Mutating a nanobody against a GerMN domain-containing protein

The target is the GerMN domain-containing protein from Teretinema zuelzerae: MKTLDEQFTLYVEELVLGPMEPGLKPLFNRGTRILRSFVRGKDAYIDLSSEALLPEAGIPDFPTARDIFKKNVCTNFRNIAKIYLYIEGVEVFGGDAPRNAQVQTEKR

The starting nanobody, numbered sequentially along its chain: QVQLVESGGGLVQAGGSLRLSCAASGFTVRNAFMHWYRQAPGKEREWVAAITAGSGLTHYADSVKGRFTISRDNAKNTVYLQMNSLKPEDTAVYYCNVIRGRDLPPPDSYWGQGTQVTVSS

The predicted pose of the binder on its target:
Amino acid sequence: MKTLDEQFTLYVEELVLGPMEPGLKPLFNRGTRILRSFVRGKDAYIDLSSEALLPEAGIPDFPTARDIFKKNVCTNFRNIAKIYLYIEGVEVFGGDAPRNAQVQTEKR
Amino acid sequence: QVQLVESGGGLVQAGGSLRLSCAASGFTVRNAFMHWYRQAPGKEREWVAAITAGSGLTHYADSVKGRFTISRDNAKNTVYLQMNSLKPEDTAVYYCNVIRGRDLPPPDSYWGQGTQVTVSS
């Protein structure tokens, strides 16, 4: 039996690394790696390598790809209230409702 | 409010060098994901180089690797593109672009107005 973290990581790997179904396009540059991914409570955390920012033919621009990524995660994991997306450990905003984003991004 | 202002473009002979600057205001370049793009007349906009927030990892299009260097000066809140060994095919309007990081308000990305680079034979 797979844990929630394992299920989440497998889903994110399929979404980032390539299409899960014929005819779907990858969301990010094919060189992108998942550095970390996990769920804690209702919050999901994903850290991608910097290749995610790089354009590639057939790949949407990063803001569009981010929005699609966050929507797909929320659709597939209904218990997730907030998605924290990072590139090389630095948080990227956008593509979600402004709920608890400020709590996580307050200065430390 | 977020603003990006490119400068440093001009006319240069093939084999020459230019340094472009992208002065940023309304956010801190260290916390942002910064790119250079270019667009030649009649062509689609082409990505050139990127520098990441935080650690400052850099990436380059194959057409400019070894000739162009992206860098930033956090104290001046400015990103640079050093362009060496320029070729006529580098002729384009060069644009600075930022993708929203933790300190940027919506919209999710911003563009400068561009600076013209013309490389003559």

All structures and binding effects described here are computed, not measured.

1. The mutant p.Leu57Phe/p.Arg102Asn/p.Asp108Asn comes out behind the starting nanobody in the prediction. In that parent, Leu57 in CDR2 rests against the target's Glu88. In CDR3, Arg102 grazes target Glu91 and Phe93, while Asp108 meets target Pro63 and forms a salt bridge with Arg66, close to the like-charged Asp67. Neutral asparagine cannot keep that bridge, a plausible cost, but the mutant has no reliable placement to inspect.

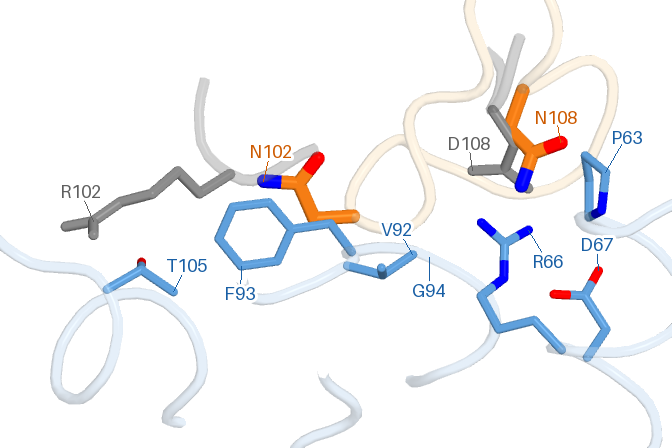
Nanobody p.Arg102Asn/p.Asp108Asn laid onto the parent's pose near target Arg66 and Phe93, with old side chains gray, new ones orange and target residues blue. Only one of the repeated predictions is pictured each time, with dashes for its possible hydrogen bonds; the discussion ignores those that don't recur across predictions.

2. Next, p.Leu57Ala/p.Asp108Glu is expected to hurt, and its binding mode is uncertain. Alanine offers less surface to target Glu88. Glutamate keeps the charge that pairs with target Arg66 but adds a carbon, so either reach or lost packing could matter.

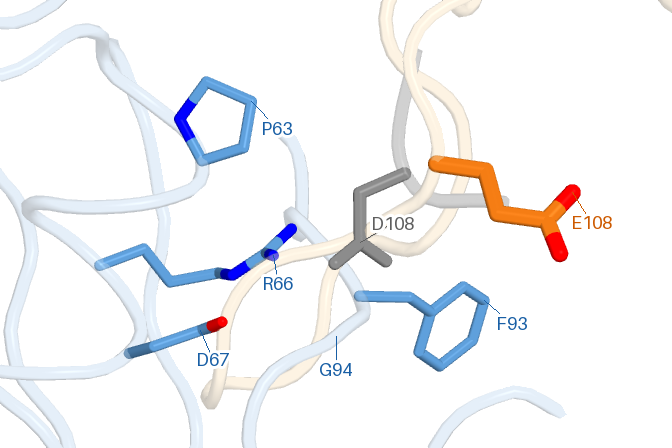
The p.Asp108Glu mutation on the parent's pose, near target Pro63, Arg66 and Asp67.

3. With p.Phe33Leu/p.Ile99Asn/p.Gly101Pro, the nanobody falls behind in the prediction. The parent's Phe33, in CDR1, covers a hydrophobic patch of target Leu53, Ile87, Val90 and Val92. In CDR3, Ile99 leans on target Phe62, and Gly101 brushes Glu91 and Phe93. No dependable pose emerges, but a smaller side chain, a polar one and a stiffer backbone could each disturb this fit.

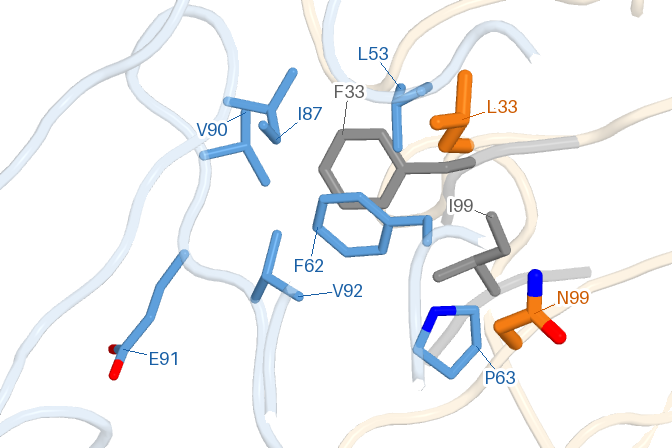
The p.Phe33Leu/p.Ile99Asn pair on the parent's pose, with target Leu53, Phe62, Ile87 and Val92.

4. The combination p.Phe33Val/p.Gly54Arg/p.Asp103Asn is also expected to hurt. The parent's Gly54 (CDR2) and Asp103 (CDR3) only skim target Val90 and Phe93, respectively. Valine at 33 would cover much less of the hydrophobic patch than an aromatic ring, though the unsettled pose leaves this an inference.

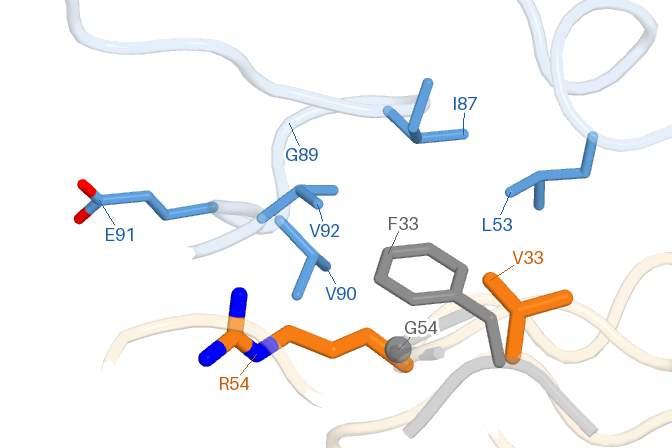
The p.Phe33Val/p.Gly54Arg pair on the parent's pose, with target Leu53, Ile87, Val90 and Val92.

5. On its own, p.His35Met comes out ahead in the prediction and becomes the parent. Both side chains at this CDR1 position lie against target Leu53, but flexible, nonpolar methionine probably suits a leucine better than a polar ring does. The pose also shifts: nanobody Asp103 now joins Asp108 in pairing with target Arg66.

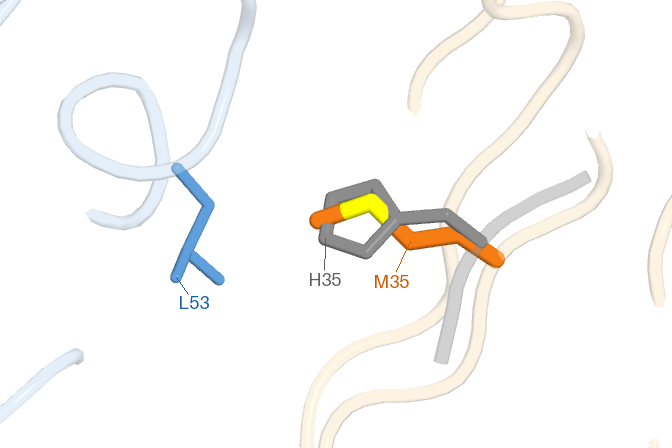
The p.His35Met mutation beside target Leu53.

6. Against this parent, p.Asp103Tyr/p.Asp108Trp is expected to hurt badly. Both of the nanobody's salt bridges to target Arg66 are traded for bulky, uncharged rings. Lost charge and crowding are reasonable suspects, although the complex cannot be modelled with confidence.

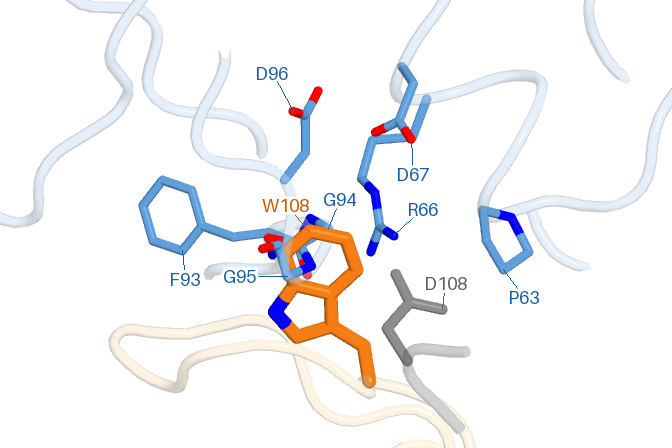
The p.Asp108Trp mutation on the parent's pose, near target Pro63, Arg66 and Asp67.

7. The prediction puts p.Phe33Arg/p.Arg100Asp/p.Gly101Ser far behind, with no clear docking. The parent's Arg100 and Gly101 in CDR3 only graze the target around Phe93. Arginine at 33 would bring a charge into the hydrophobic patch, which seems the likeliest problem of the three.

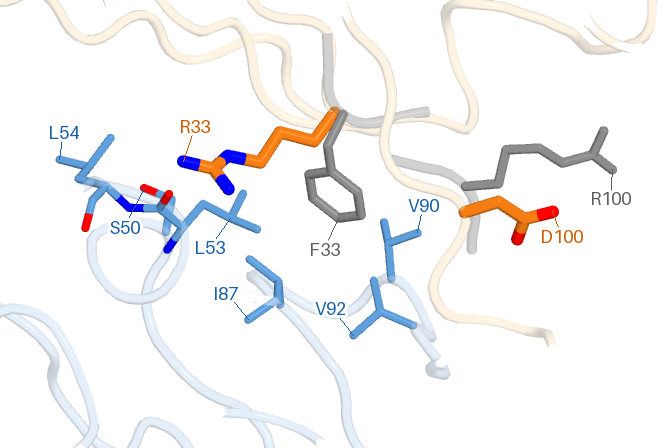
The p.Phe33Arg/p.Arg100Asp pair on the parent's pose, with target Leu53, Ile87, Val90 and Val92.

8. For p.Thr52Asn/p.Gly101Arg/p.Leu104Asn, the predicted result is again far behind. In the parent, Thr52 (CDR2) lightly meets target Ser50, Gly101 skims target Glu91 and Phe93, and Leu104 (CDR3) has no lasting contact. Such faint contacts do not explain why the mutant loses a dependable pose.

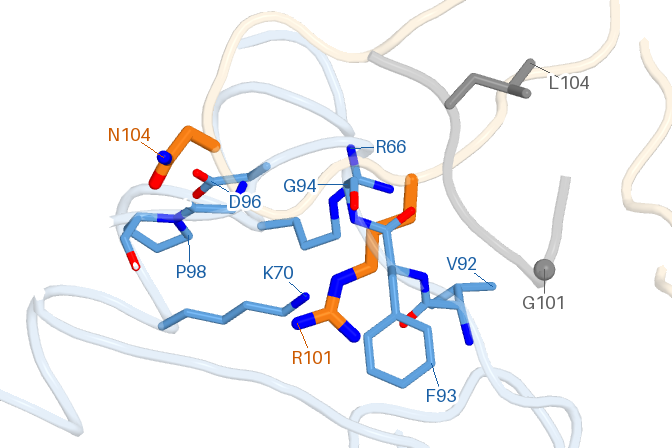
The p.Gly101Arg/p.Leu104Asn pair on the parent's pose, near target Arg66, Val92 and Phe93.

9. The mutant p.Asn31Met/p.Ala53Ile/p.Leu57Ile is expected to hurt considerably. The parent's Asn31 (CDR1) brushes target Val90, Ala53 (CDR2) sits against it, and Leu57 meets target Glu88. Branched isoleucine may be too large for the space alanine fills, but the placement is too uncertain to tell.

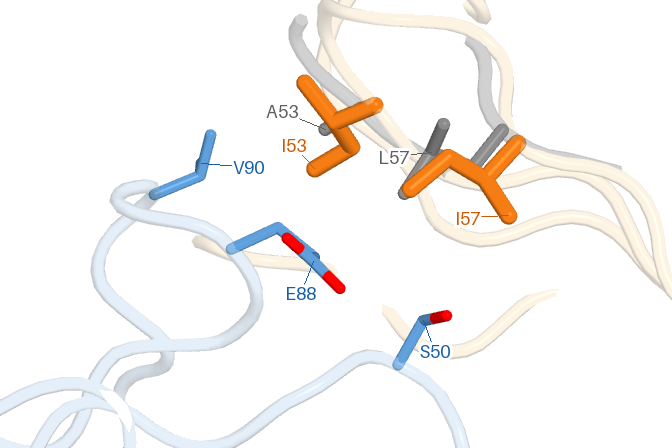
The p.Ala53Ile/p.Leu57Ile pair with target Ser50, Glu88 and Val90.

10. Although chemically conservative, p.Phe33Leu/p.Leu104Ile/p.Asp108Glu lands far behind in the prediction, without a trustworthy pose. Nanobody Leu104 has no steady partner, so suspicion falls on the other two sites. The target's hydrophobic patch may need a full ring, and its Arg66 may favor the shorter acid.

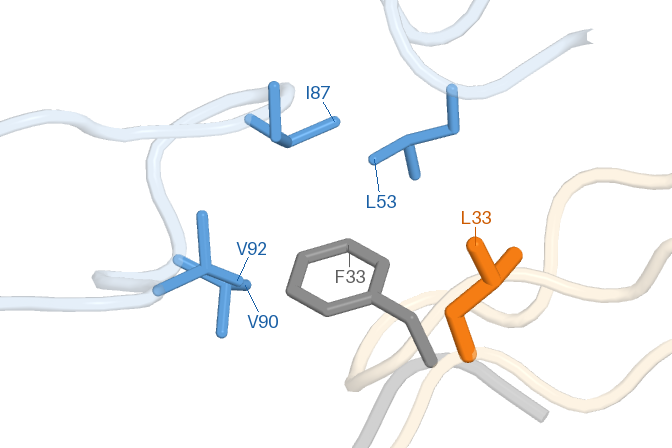
The p.Phe33Leu mutation among target Leu53, Ile87, Val90 and Val92.

11. A large setback is expected from p.Leu57Ala/p.Pro105Phe/p.Asp108Tyr. The mutations shorten the side chain facing target Glu88, remove an acid paired with target Arg66, and replace a CDR3 proline that has no steady contact but may shape the loop. The resulting pose is unresolved.

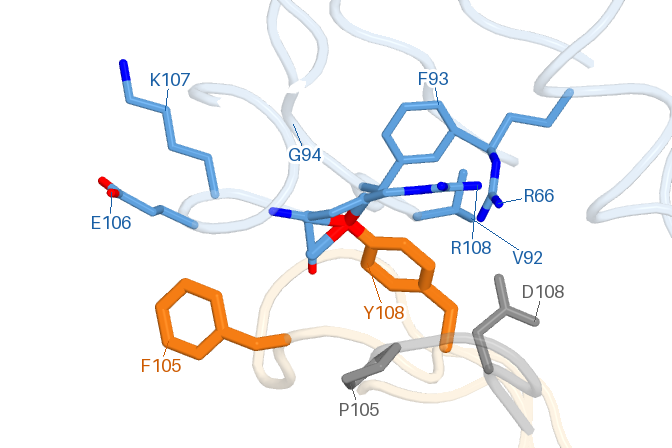
The p.Pro105Phe/p.Asp108Tyr pair near target Arg66, Val92 and Phe93.

12. The mutant p.Ala50Lys/p.Arg100Met/p.Asp103Glu comes out well behind in the prediction and has no convincing placement. The parent's Ala50 (CDR2) just reaches target Leu54, Arg100 grazes target Phe93, and Asp103 pairs with target Arg66. Lysine would put a charge beside a leucine, and glutamate could misalign the salt bridge.

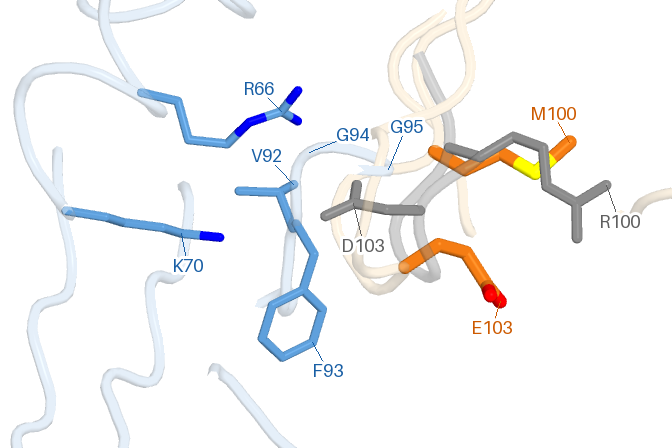
The p.Arg100Met/p.Asp103Glu pair on the parent's pose, near target Arg66, Val92 and Phe93.

13. The pair p.Leu57Lys/p.Arg100Ser is expected to help, and both mutations carry forward. Where leucine merely rested against target Glu88, Lys57 forms a salt bridge with it and a hydrogen bond to target Ser50, despite the nearby positive charge of target Arg33. Ser100 lightly touches target Val92 as well as Phe93. The pose shifts, bringing nanobody Arg102 against target Phe93. The new charge pair is an attractive explanation, but neither mutation is tested alone.

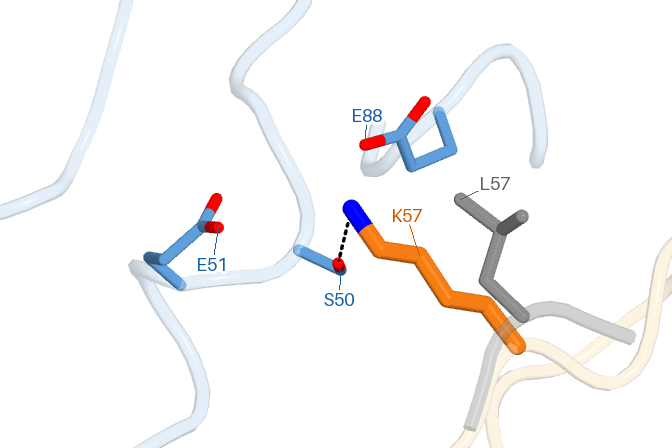
The p.Leu57Lys mutation with target Ser50, Glu51 and Glu88.

14. Adding p.Gly54Thr leaves the nanobody behind its new parent in the prediction. Threonine skims target Val90 just as glycine does, and nanobody Ser100 even settles against target Val92. The contacts do not explain the loss; perhaps CDR2 needs glycine's backbone freedom here.

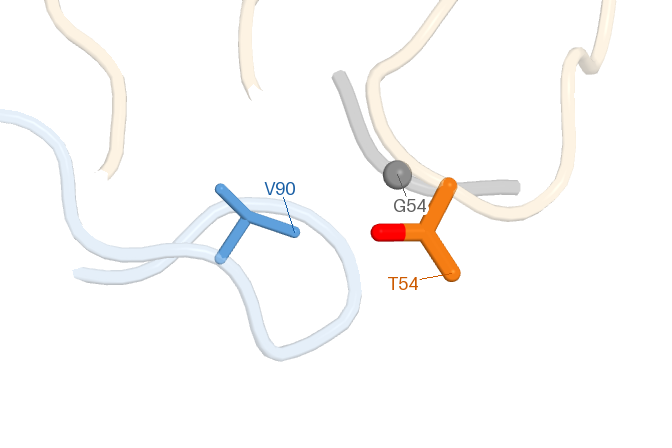
The p.Gly54Thr mutation beside target Val90.

15. The triple p.Thr52Lys/p.Gly54Leu/p.Gly101Arg is expected to hurt severely. In the parent, these positions make only glancing contacts: Thr52 with target Ser50 and Leu53, Gly54 with Val90, and Gly101 with Phe93. Larger side chains may crowd the interface or distort the loops, but no firm pose shows which.

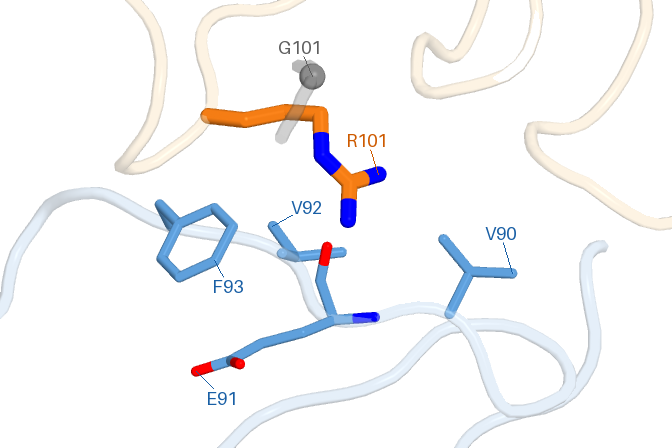
The p.Gly101Arg mutation on the parent's pose, near target Val90, Glu91, Val92 and Phe93.

16. With two starting residues restored, p.Arg30Ser/p.Met35His/p.Ser100Arg comes out behind in the prediction. Nanobody position 30, in CDR1, has no steady contact either way, and position 100 still grazes target Val92 and Phe93. His35, however, hardly reaches target Leu53, where methionine fits closely. That agrees with the effect of p.His35Met alone.

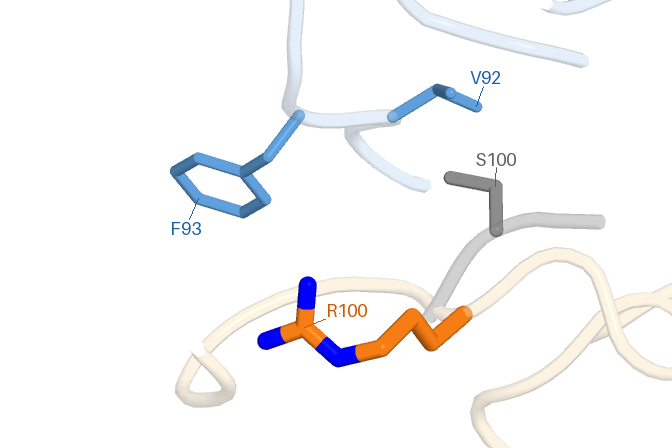
The p.Ser100Arg mutation near target Val92 and Phe93.

17. By itself, p.Gly101Arg is expected to hurt. Arginine gains nothing beyond glycine's faint contact with target Phe93, while nanobody Asp108 moves close to the like-charged target Asp67. That repulsion may contribute, and the mutation may account for part of the losses in mutants 8 and 15.

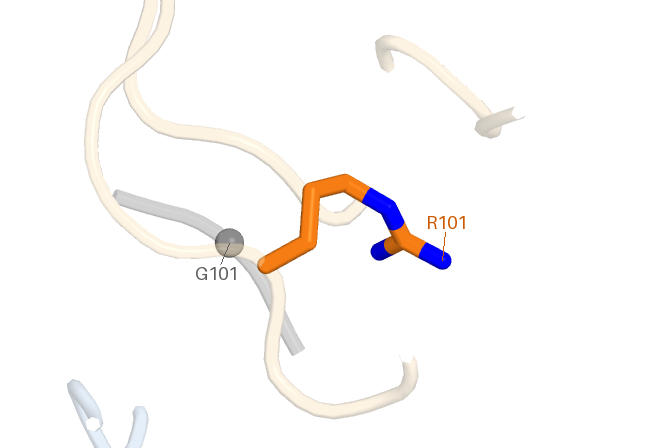
The p.Gly101Arg mutation, with no target residue close enough to draw.

18. At the same site, p.Gly101Ile comes out about level in the prediction, so the parent stays. Isoleucine also only brushes target Phe93. The position evidently tolerates a side chain, which suggests that arginine's trouble lies in its charge or length.

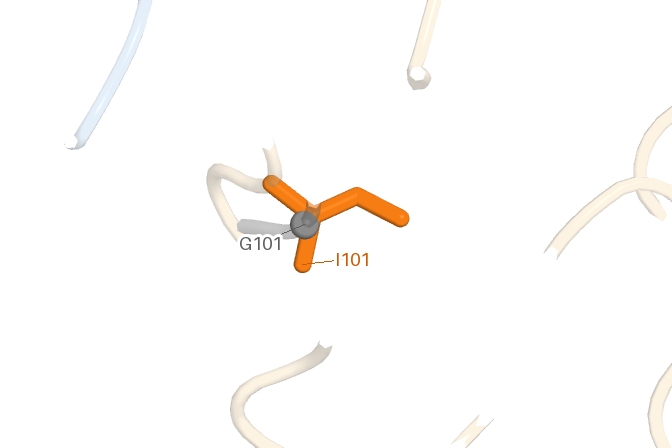
The p.Gly101Ile mutation with the parent laid onto the new pose, and no target residue close enough to draw.

19. The mutant p.Ala50Met/p.Ile99Val/p.Ser109Asn comes out ahead in the prediction and is kept. Whereas alanine just reached target Leu54, Met50 lies against target Ser50, Leu53 and Leu54. Val99 keeps target Leu53 but gives up Phe62, which nanobody Ser100 now meets along with Val92. Asn109 in CDR3 grazes target Asp61 as well as Pro63. Nanobody His59 loses its packing against target Ser50, and Arg102 its packing against Phe93. Fuller coverage of the two leucines plausibly outweighs these losses, though no mutation is isolated.

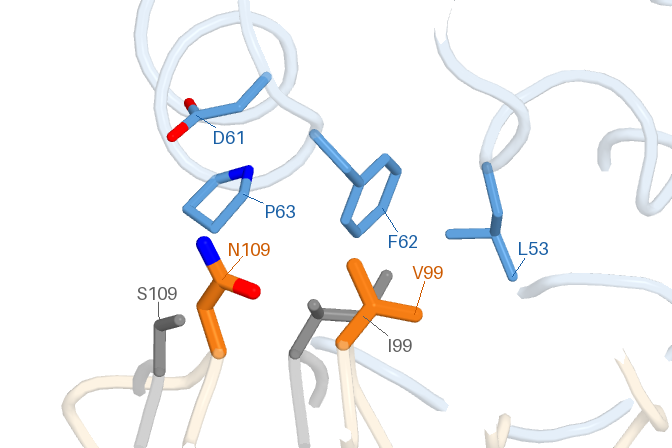
The p.Ile99Val/p.Ser109Asn pair with target Leu53, Asp61, Phe62 and Pro63.

The best design carries p.His35Met/p.Ala50Met/p.Leu57Lys/p.Ile99Val/p.Arg100Ser/p.Ser109Asn. It comes out far ahead of the start in the prediction, with a moderately confident interface.

Its sequence is: QVQLVESGGGLVQAGGSLRLSCAASGFTVRNAFMMWYRQAPGKEREWVAMITAGSGKTHYADSVKGRFTISRDNAKNTVYLQMNSLKPEDTAVYYCNVVSGRDLPPPDNYWGQGTQVTVSS

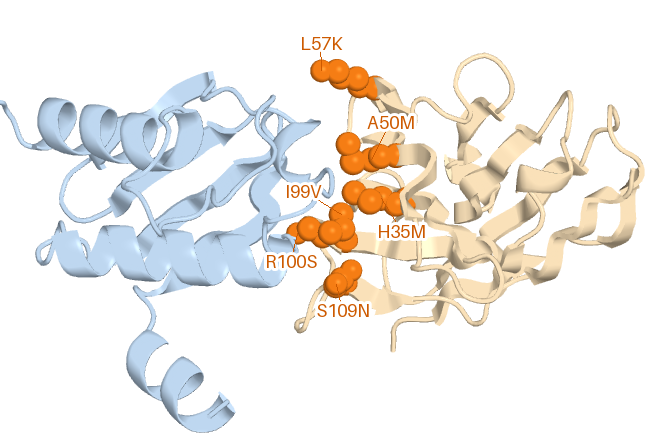
The final complex, with the target pale blue, the nanobody pale orange and side chains that differ from the start as orange spheres.

Against this target, the predictions favor a hydrophobic center. Nanobody Phe33 spans target Leu53, Ile87, Val90 and Val92, while Met35, Met50 and Val99 gather around Leu53. Met50 and the framework's Trp47 cover target Leu54, with Trp47 also reaching Pro55. The small Ala53 and Ser100 fit against target Val90 and against Phe62 and Val92, respectively. Of the retained mutations, only methionine at 35 is shown to be favorable on its own.

Around that center, the predictions favor matched polar partners: a lysine at nanobody position 57 for target Glu88, a histidine at 59 to hydrogen-bond with target Ser50, and an aspartate at 108 for target Arg66. They disfavor threonine at nanobody position 54 and arginine at 101. Replacing Phe33 or Asp108, or putting lysine at 50, also looks risky, although those mutations appear only in combination with others.